# Fitting a helical minibinder to an aromatic, acidic surface

How can a small protein cover greasy side chains without stranding the charges beside them? This site, on a YopX protein domain-containing protein from Maribacter sp., places aromatic residues on strands next to acidic residues on loops and a helix. Burying the rings can be favorable, but taking water away from a carboxylate is costly unless a polar partner replaces it. All structures and outcomes here are a computer model's predictions, not laboratory measurements.

Target sequence: MKSQELRIGNWVDFEYGETERTYGFETQIEDAEDLVQIEHGNMKCRAIPLTKEWLEKFGFVKKTHSYTKDRISIKEQRKGYYFYHTGMEIKYVHQVQNLYYALTNEELTLKDETVIKD

Starting binder sequence: QVEVLSIRIVDEEEEEEEEDEGLSEDEKVERVFRLVERHPKAVLKKLKKSKGSVRIIVTAKEDGRKMRINLLLNESLKRIFIKFLRHKLRQ

In silico complex, binder last:
């Protein structure tokens, strides 16, 4: 995964350890320094595979064979996800975030991170 | 049953690698993450005051046995550790 694919706010799986079995945790890229460290190879991360659970967490609503939020529809076909208008495959969480931003000029947020009244 | 007895953050050059239970570096990282995640504010405060690479030394009691883990946090691992602790604060 190239750092050029990543933006502040993207969800990735940050790694620690250099063995075949790598420990990690999923969190967001928080600032420009995160991007610099990833580009330089000092911090390693993996793309998070897109799942229906992630789409639902972003507030996409399930339809028969697609997930829709605002003007964006993502088709689910044979374990893959595809942008409706172009047929482009969307493999990773950060890709749906960047697609949504490119089309709406707004960031995807987690549905559960919206304010729950205390 | 695990009880954290102390958490120290010291300069990289401070030295004496304390005795571990034969853990690999990856096992040390995982164990330290689990031991300190219950005290994210205190550990973050100490880490933010530090500059460069540091050693984190954790003494804990697990099932009646004391253990001591000495882990080197280079700048990138330290940054990952800070991100992990901030992630835990939000839970």
């Amino acid at each position: 995964m190239k750092s050029q694919e990543l933006r502040i706010g993207n969800w990735v799986d940050f790694e620690y350890g250099e063995t075949e079995r790598t420990y990690g945790f999923e969190t967001q890229i928080e600032d420009a320094e995160d991007l610099v460290q990833i580009e330089h190879g000092n911090m390693k991360c993996r793309a998070i595979p897109l799942t229906k659970e992630w789409l639902e967490k972003f507030g996409f609503v399930k339809k028969t064979h697609s997930y829709t939020k605002d003007r964006i529809s993502i088709k689910e076909q044979r374990k893959g996800y595809y942008f409706y208008h172009t047929g482009m495959e969307i493999k990773y969480v950060h890709q749906v975030q960047n697609l949504y931003y490119a089309l709406t000029n707004e960031e995807l947020t987690l549905k559960d991170e919206t304010v729950i009244k205390d | 049953q695990v009880e954290v007895l102390s958490i120290r953050i010291v300069d990289e050059e401070e030295e004496e690698e304390e005795e571990d239970e034969g853990l690999s570096e990856d096992e040390k990282v995982e164990r330290v993450f689990r031991l300190v995640e219950r005290h994210p504010k205190a550990v973050l405060k100490k880490l933010k005051k530090s500059k460069g690479s540091v050693r984190i030394i954790v003494t804990a009691k697990e099932d009646g046995r004391k253990m001591r883990i000495n882990l080197l946090l280079n700048e990138s691992l330290k940054r990952i550790f800070i991100k992990f602790l901030r992630h835990k604060l939000r839970q």

The 91-residue binder meets the target with helices 1 and 3. Each candidate adds mutations to the current lead, the best design so far, which is initially the starting sequence. Mutations always refer to the binder.

## Candidate 1: D26S and F84M

With D26S and F84M, the binder likely ranks below the current lead. In helix 1, binder D26 lies against target G17 and hydrogen-bonds to T19; in helix 3, binder F84 rests on target F25. Serine shortens the polar side chain, and methionine replaces a flat ring with a flexible chain. The candidate has no reliable modelled placement, so its new contacts are unknown.

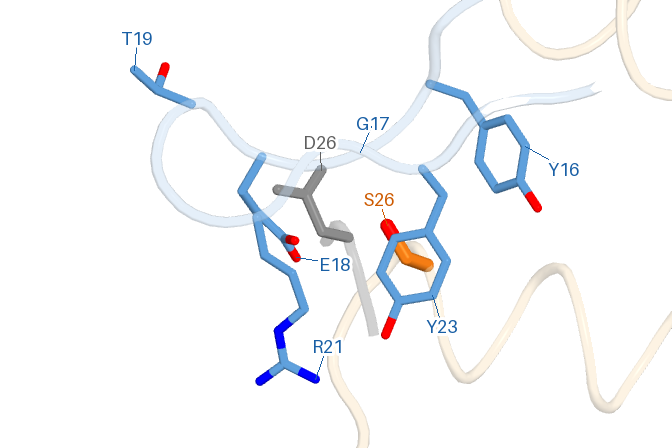
D26S near target G17, E18 and T19, with the old side chain gray, the new one orange and target residues blue. In every panel, a dashed line is a polar contact in that particular model; the text counts only contacts that most of the models share.

## Candidate 2: D26F and V29L

The D26F and V29L mutations sharply decrease the binder's predicted affinity. Phenylalanine cannot supply aspartate's hydrogen bond to target T19, and leucine enlarges the helix 1 side chain touching target Y16. Crowding is plausible, but the binding geometry is too uncertain to confirm it.

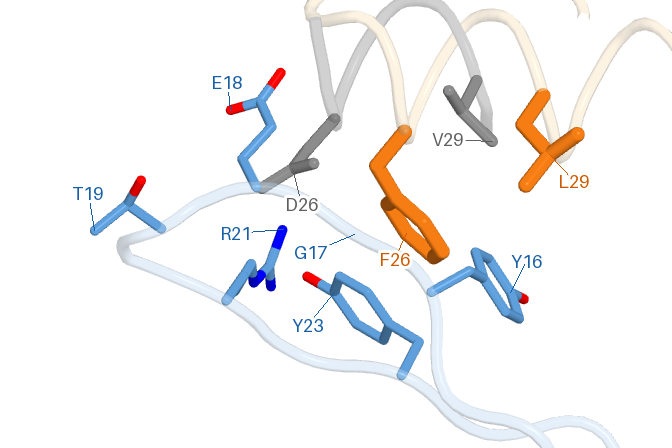
D26F and V29L near target Y16, G17 and T19.

## Candidate 3: E30K and K83Y

With E30K and K83Y, predicted binding weakens. Binder E30, which touches target Y23, reverses its charge. Binder K83 uses its hydrocarbon stem against target F14 and F25, while its amine hydrogen-bonds to the Q28 backbone and forms salt bridges with target E30 and D34. Tyrosine cannot reproduce that charge pairing, a possible reason no dependable complex emerges.

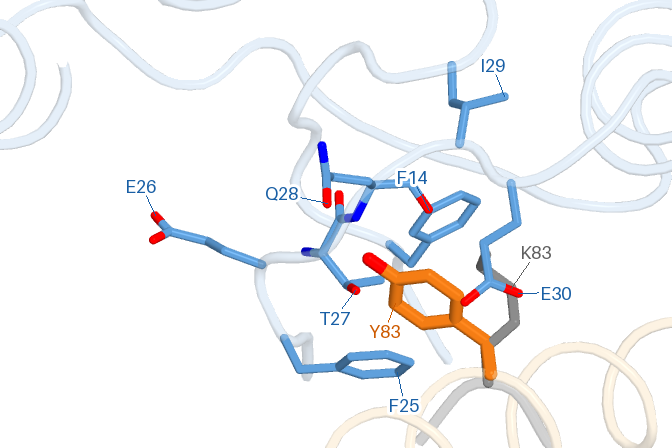
K83Y, overlaid on the earlier design's pose, near target F14, F25, Q28 and E30.

## Candidate 4: D26T and F84L

Carrying D26T and F84L, the binder likely falls below the current lead. Threonine could still hydrogen-bond near target T19, and leucine remains hydrophobic, but neither has the original shape. The model cannot place this candidate with confidence. As in candidate 1, losing the ring against target F25 may matter, although position 26 changes too.

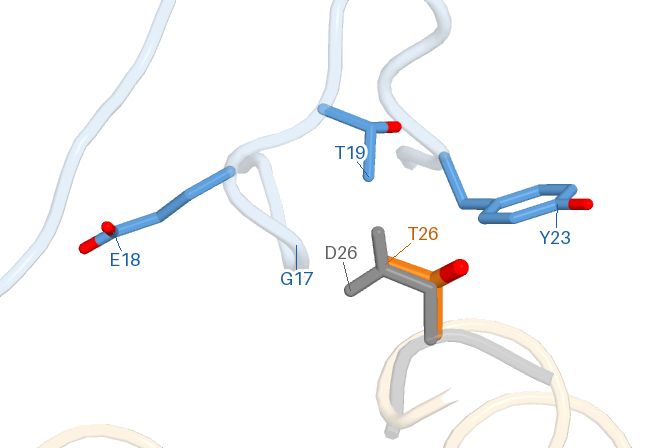
D26T, overlaid on the earlier design's pose, near target G17, E18 and T19.

## Candidate 5: R79Y and R90Y

Together, R79Y and R90Y greatly lower the expected affinity. Both sit in helix 3, where binder R79 forms salt bridges with target D31 and D34 and leans on E33 and M43, while binder R90 only grazes the target. No trustworthy arrangement results. Removing R79's positive charge from this acidic patch is the likelier cause.

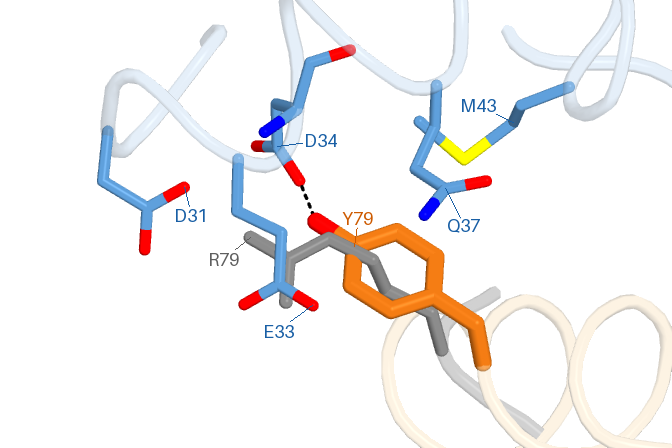
R79Y near target D31, E33, D34 and M43.

## Candidate 6: E27Q and I80L

With E27Q and I80L, predicted binding improves greatly. In helix 1, binder E27 has no lasting contact, whereas Q27 touches and hydrogen-bonds to target E18. An amide can donate a hydrogen bond where a carboxylate would be repelled. In helix 3, binder L80 meets target F14, F25 and M43 just as isoleucine does, perhaps with a better fit.

Elsewhere, binder F84 gains contact with target Y16, and binder E30 comes close to the like-charged target E18. The mutations cannot be credited separately, and both pass into the new lead.

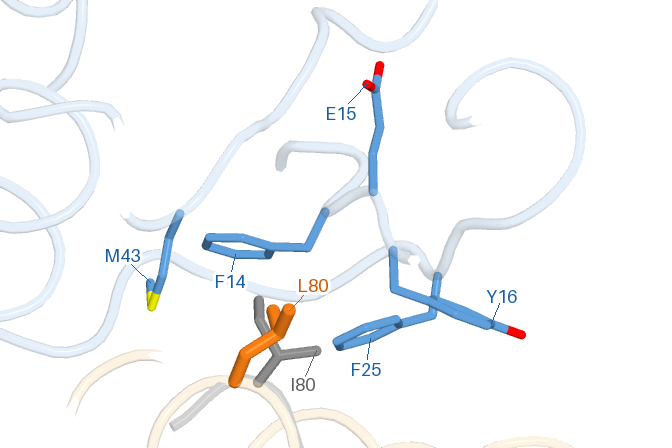
I80L beside target F14, F25 and M43.

## Candidate 7: D26K and L80I

With D26K and L80I, the binder likely ranks beneath the current lead. Binder D26 now rests on target G17 and E18, but lysine only brushes G17, despite the nearby negative charge. Isoleucine at 80 keeps leucine's hydrophobic partners. The decline could reflect lost loop contact, a preference for leucine's shape, or both.

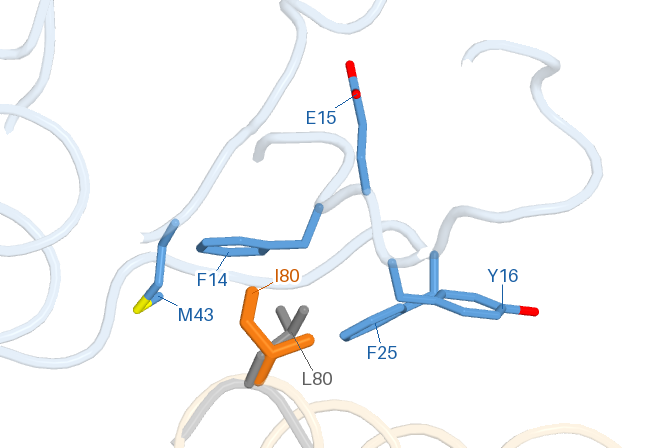
L80I beside target F14, F25 and M43.

## Candidate 8: F33M and S76A

The F33M and S76A mutations increase the binder's predicted affinity. In helix 1, methionine preserves phenylalanine's contact with target Y16. In helix 3, binder S76 touches target N42, and alanine touches Q37 as well. The close approach of binder E30 to target E18 also disappears. A more adaptable side chain at 33, alanine's helix preference and reduced repulsion could each contribute. Both mutations join the lead.

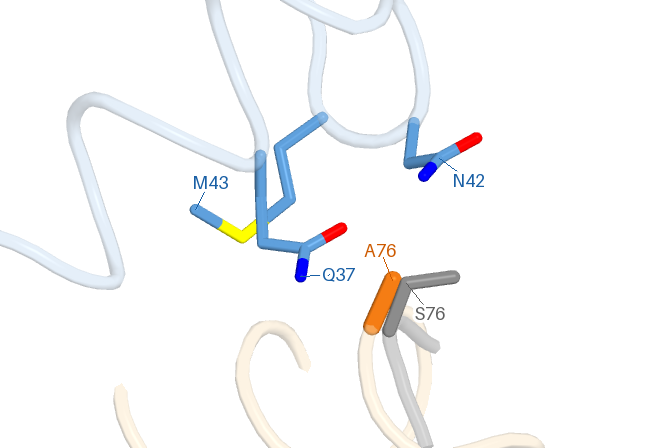
S76A near target Q37, N42 and M43.

## Candidate 9: D26N and M33Q

With D26N and M33Q, predicted binding weakens severely, and the model finds no convincing placement. Asparagine removes a charge beside target G17 and E18 with little change in size. Glutamine puts a polar amide where methionine lies against target Y16. Losing that hydrophobic contact seems the more probable problem.

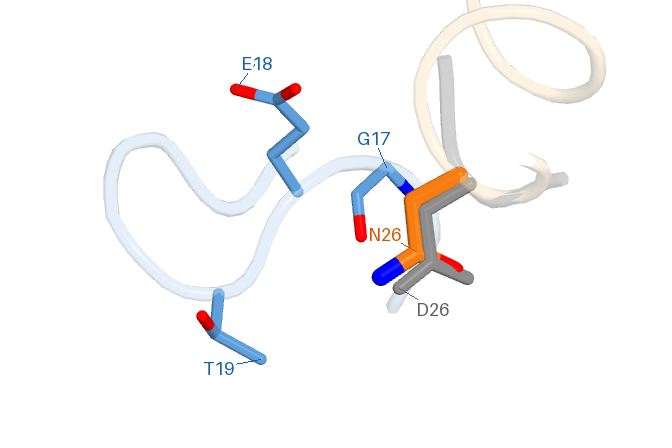
D26N, overlaid on the earlier design's pose, near target G17, E18 and T19.

## Candidate 10: E30Y and R79T

Bearing E30Y and R79T, the binder likely trails the current lead. Tyrosine at 30 touches target Y16 and Y23 but lacks glutamate's hydrogen bond to Y23. Threonine at 79 retains contact with target M43, losing E33 and the salt bridges to D31 and D34. The added aromatic contact apparently cannot repay these losses.

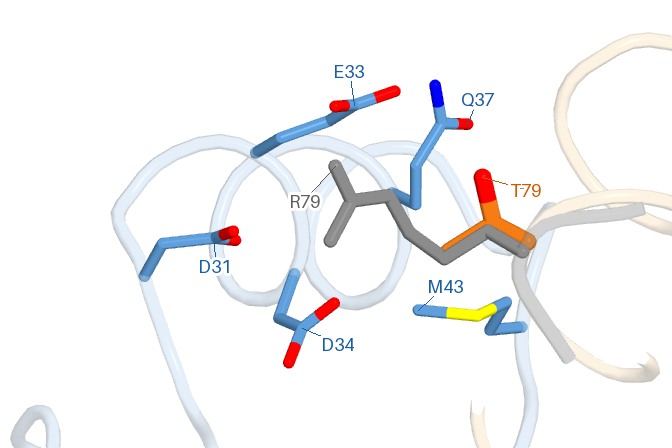
R79T near target D31, D34 and M43.

## Candidate 11: S24T and D26A

The S24T and D26A mutations leave predicted affinity about the same, and the lead stays in place. Binder position 24, in a loop, skims target E18 as either serine or threonine. Alanine at 26 keeps aspartate's contacts with target G17 and E18, suggesting that the carboxylate adds little in this lead.

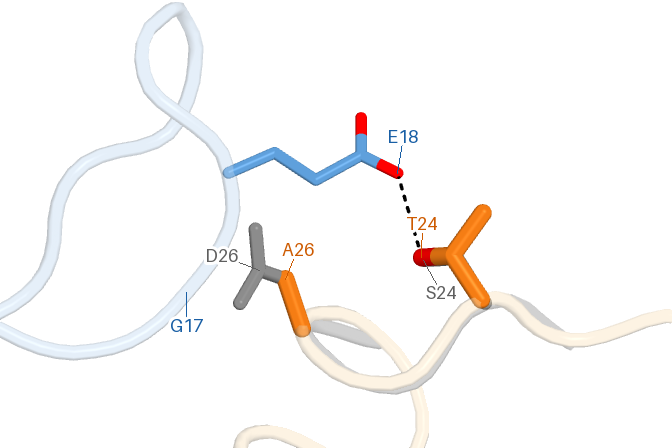
D26A and S24T near target G17 and E18.

## Candidate 12: E30K and F84R

With E30K and F84R, predicted binding drops steeply. Binder K30 loses glutamate's hydrogen bond to target Y23 and makes only glancing contact with T22 and Y23. Binder R84 hydrogen-bonds to Y23 and still touches F25, but leaves Y16. The whole binder shifts, bringing its L77 against target Y16 and separating its D26 and Q27 from target E18. New contacts here seem a poor exchange for the disrupted ones.

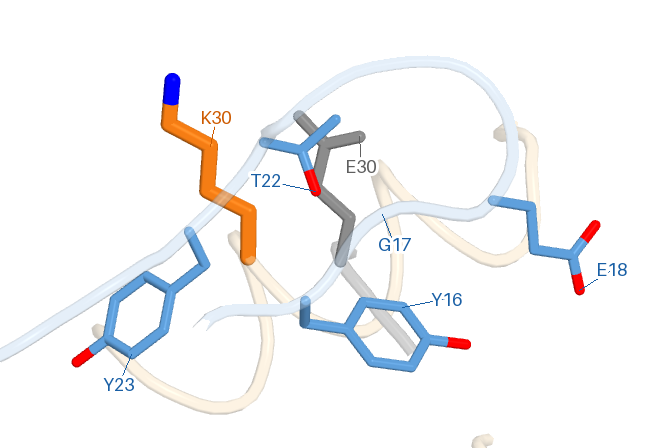
E30K near target Y16, T22 and Y23.

## Candidate 13: L80Y and K83F

With L80Y and K83F, the binder likely ranks far below the current lead. Both original residues touch target F14 and F25, so adding rings might look attractive. However, tyrosine needs more room than leucine, and phenylalanine cannot pair with target E30 and D34 or hydrogen-bond to the Q28 backbone. With no well-defined complex, these explanations remain inferences.

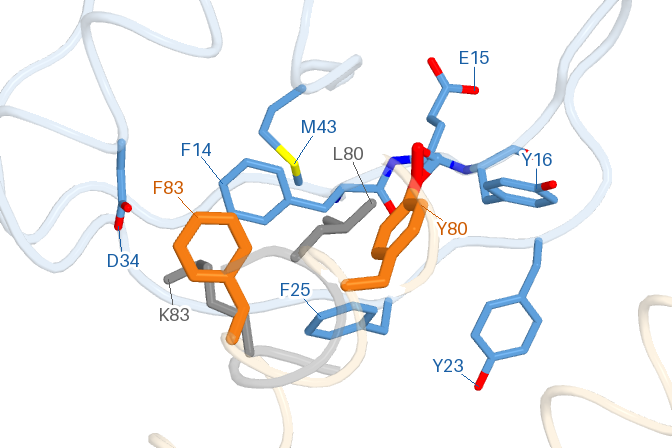
L80Y and K83F near target F14, F25, D34 and M43.

## Candidate 14: D26A and K41E

Combining D26A and K41E does not appreciably alter predicted affinity, so neither is carried forward. Alanine again sits against target G17 and E18. Binder position 41, in helix 2, has no persistent target contact with either charge, which probably explains why the reversal is tolerated.

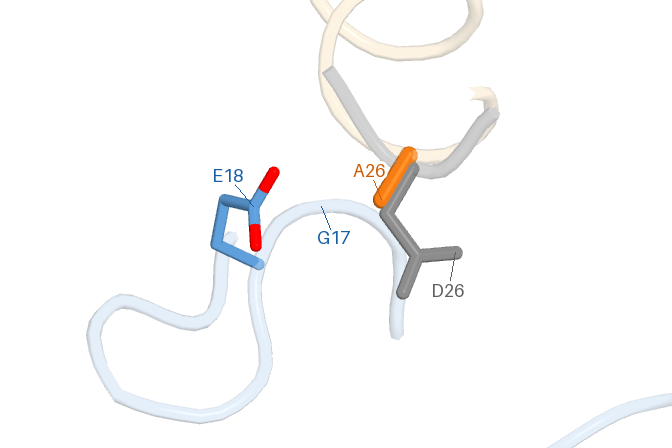
D26A beside target G17 and E18.

## Candidate 15: A76I and R79F

With A76I and R79F, predicted binding weakens markedly. Isoleucine adds branched bulk where alanine fits against target Q37 and N42, and phenylalanine removes the positive partner of target D31 and D34. The binder's placement becomes uncertain, but crowding and unpaired acids are both reasonable suspects.

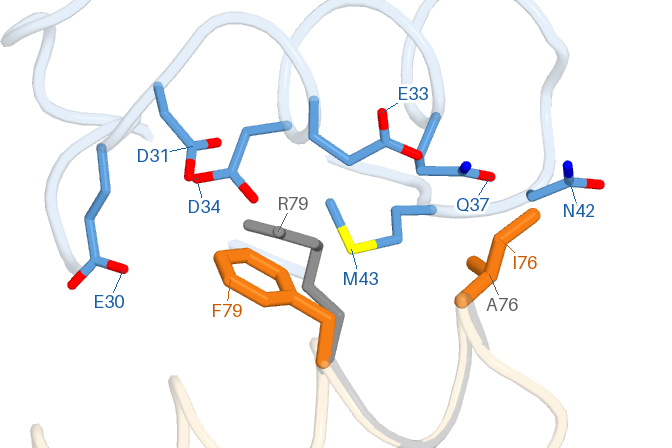
A76I and R79F, overlaid on the earlier design's pose, near target D31, D34, Q37 and N42.

## Candidate 16: D26A and R86K

With D26A and R86K, the binder likely ranks alongside the current lead, which is retained. Alanine preserves the contacts with target G17 and E18. In helix 3, binder K86 maintains arginine's salt bridge to target E30, suggesting that either positive side chain serves here.

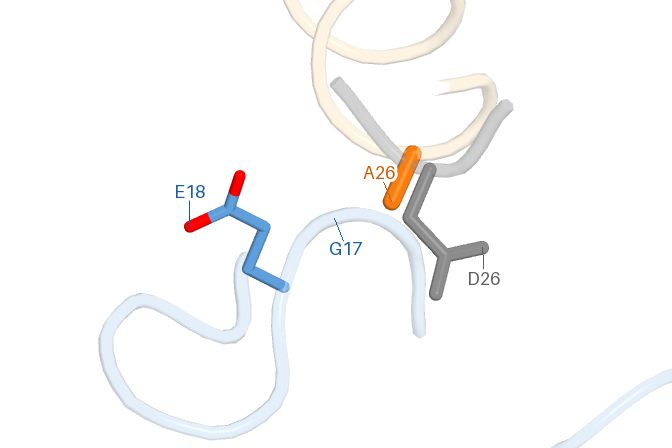
D26A next to target G17 and E18.

## Candidate 17: A76F and R90D

The A76F and R90D mutations substantially decrease expected affinity. Aspartate at 90 removes a like-charge approach to target K117 but gains no stable contact. Phenylalanine at 76 still touches target Q37 and N42, while binder L80 loses target M43. The larger ring may prop helix 3 away from the surface, although its effect is not isolated.

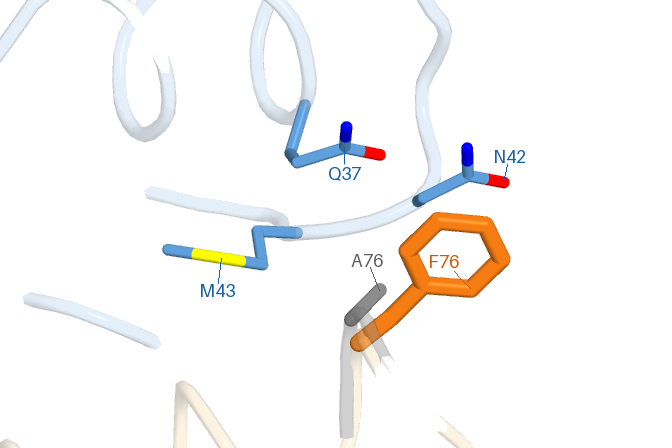
A76F near target Q37, N42 and M43.

## Candidate 18: L80I and K83L

With L80I and K83L, predicted binding deteriorates greatly, leaving no credible bound arrangement. Leucine at 83 could offer hydrocarbon to target F14 and F25, but no amine for Q28, E30 or D34. Isoleucine at 80 is compatible with a modelled complex in earlier designs, so suspicion falls mainly on the lost lysine.

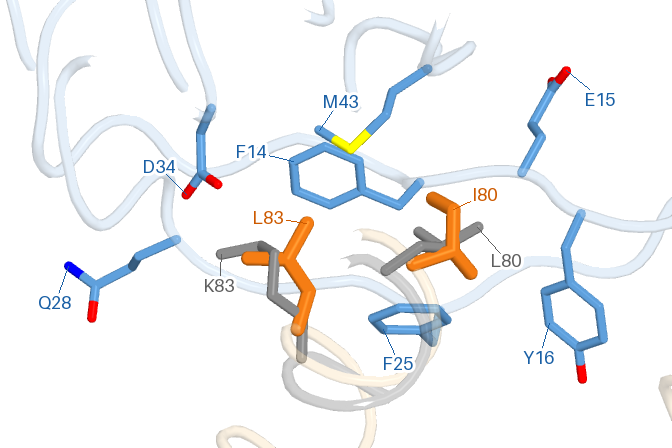
L80I and K83L near target F14, F25, Q28 and D34.

## Candidate 19: Q27Y and M33Y

With Q27Y and M33Y, the binder likely ranks far behind the current lead. Tyrosine at 27 loses glutamine's hydrogen bond and packing with target E18. Tyrosine at 33 still meets target Y16, but binder D26 loses target G17. These changes suggest a looser fit between helix 1 and the target loop.

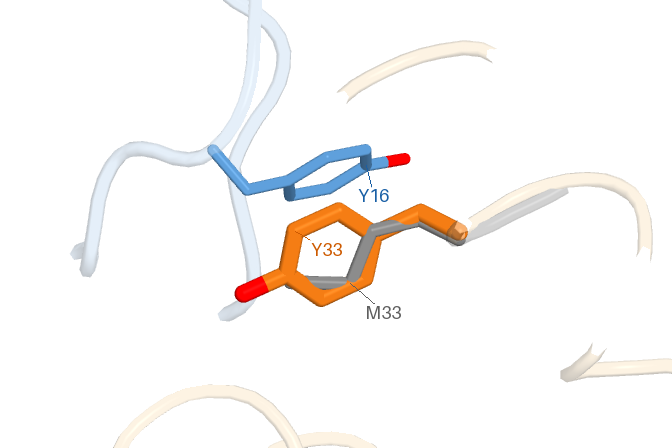
M33Y beside target Y16.

## The resulting design

The best design overall is candidate 8, which carries E27Q, F33M, S76A and I80L. Its predicted binding is far better than the starting design's, and its interface is modelled with confidence.

Final binder sequence: QVEVLSIRIVDEEEEEEEEDEGLSEDQKVERVMRLVERHPKAVLKKLKKSKGSVRIIVTAKEDGRKMRINLLLNEALKRLFIKFLRHKLRQ

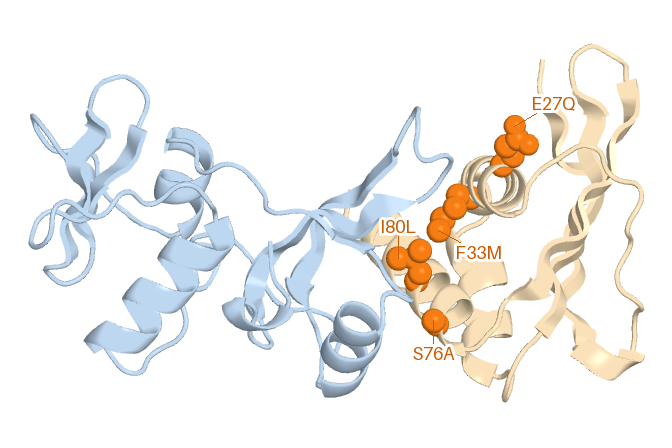
The whole final complex, with the target pale blue, the binder pale orange and side chains that differ from the start as orange spheres.

## What this target wants from a binder

The predictions favor hydrophobic packing bordered by well-placed positive charges. On helix 3, binder L80 covers target F14, F25 and M43, while binder F84 spans target Y16 and F25. Binder H87 also touches target F25 and hydrogen-bonds to the E26 backbone. Long, basic side chains suit the neighboring acids: binder R79 for target D31 and D34, binder K83 for target E30 and D34, and arginine or lysine at 86 for target E30. Position 76 appears to need something small, such as alanine, against target Q37 and N42.

On helix 1, the predictions favor glutamine at 27 to hydrogen-bond with target E18, glutamate at 30 for target Y23, and flexible, nonpolar methionine at 33 for target Y16. Position 26 accepts aspartate or alanine, and positions 24 and 41 tolerate the substitutions tried.

Because mutations come in pairs, individual preferences remain inferences. With that caution, the predictions argue against removing the charge at 79 or 83, adding bulk at 76 or 80, replacing the ring at 84, or putting lysine at 30. Above all, they favor covering the target's aromatic rings while keeping polar partners for the acids beside them.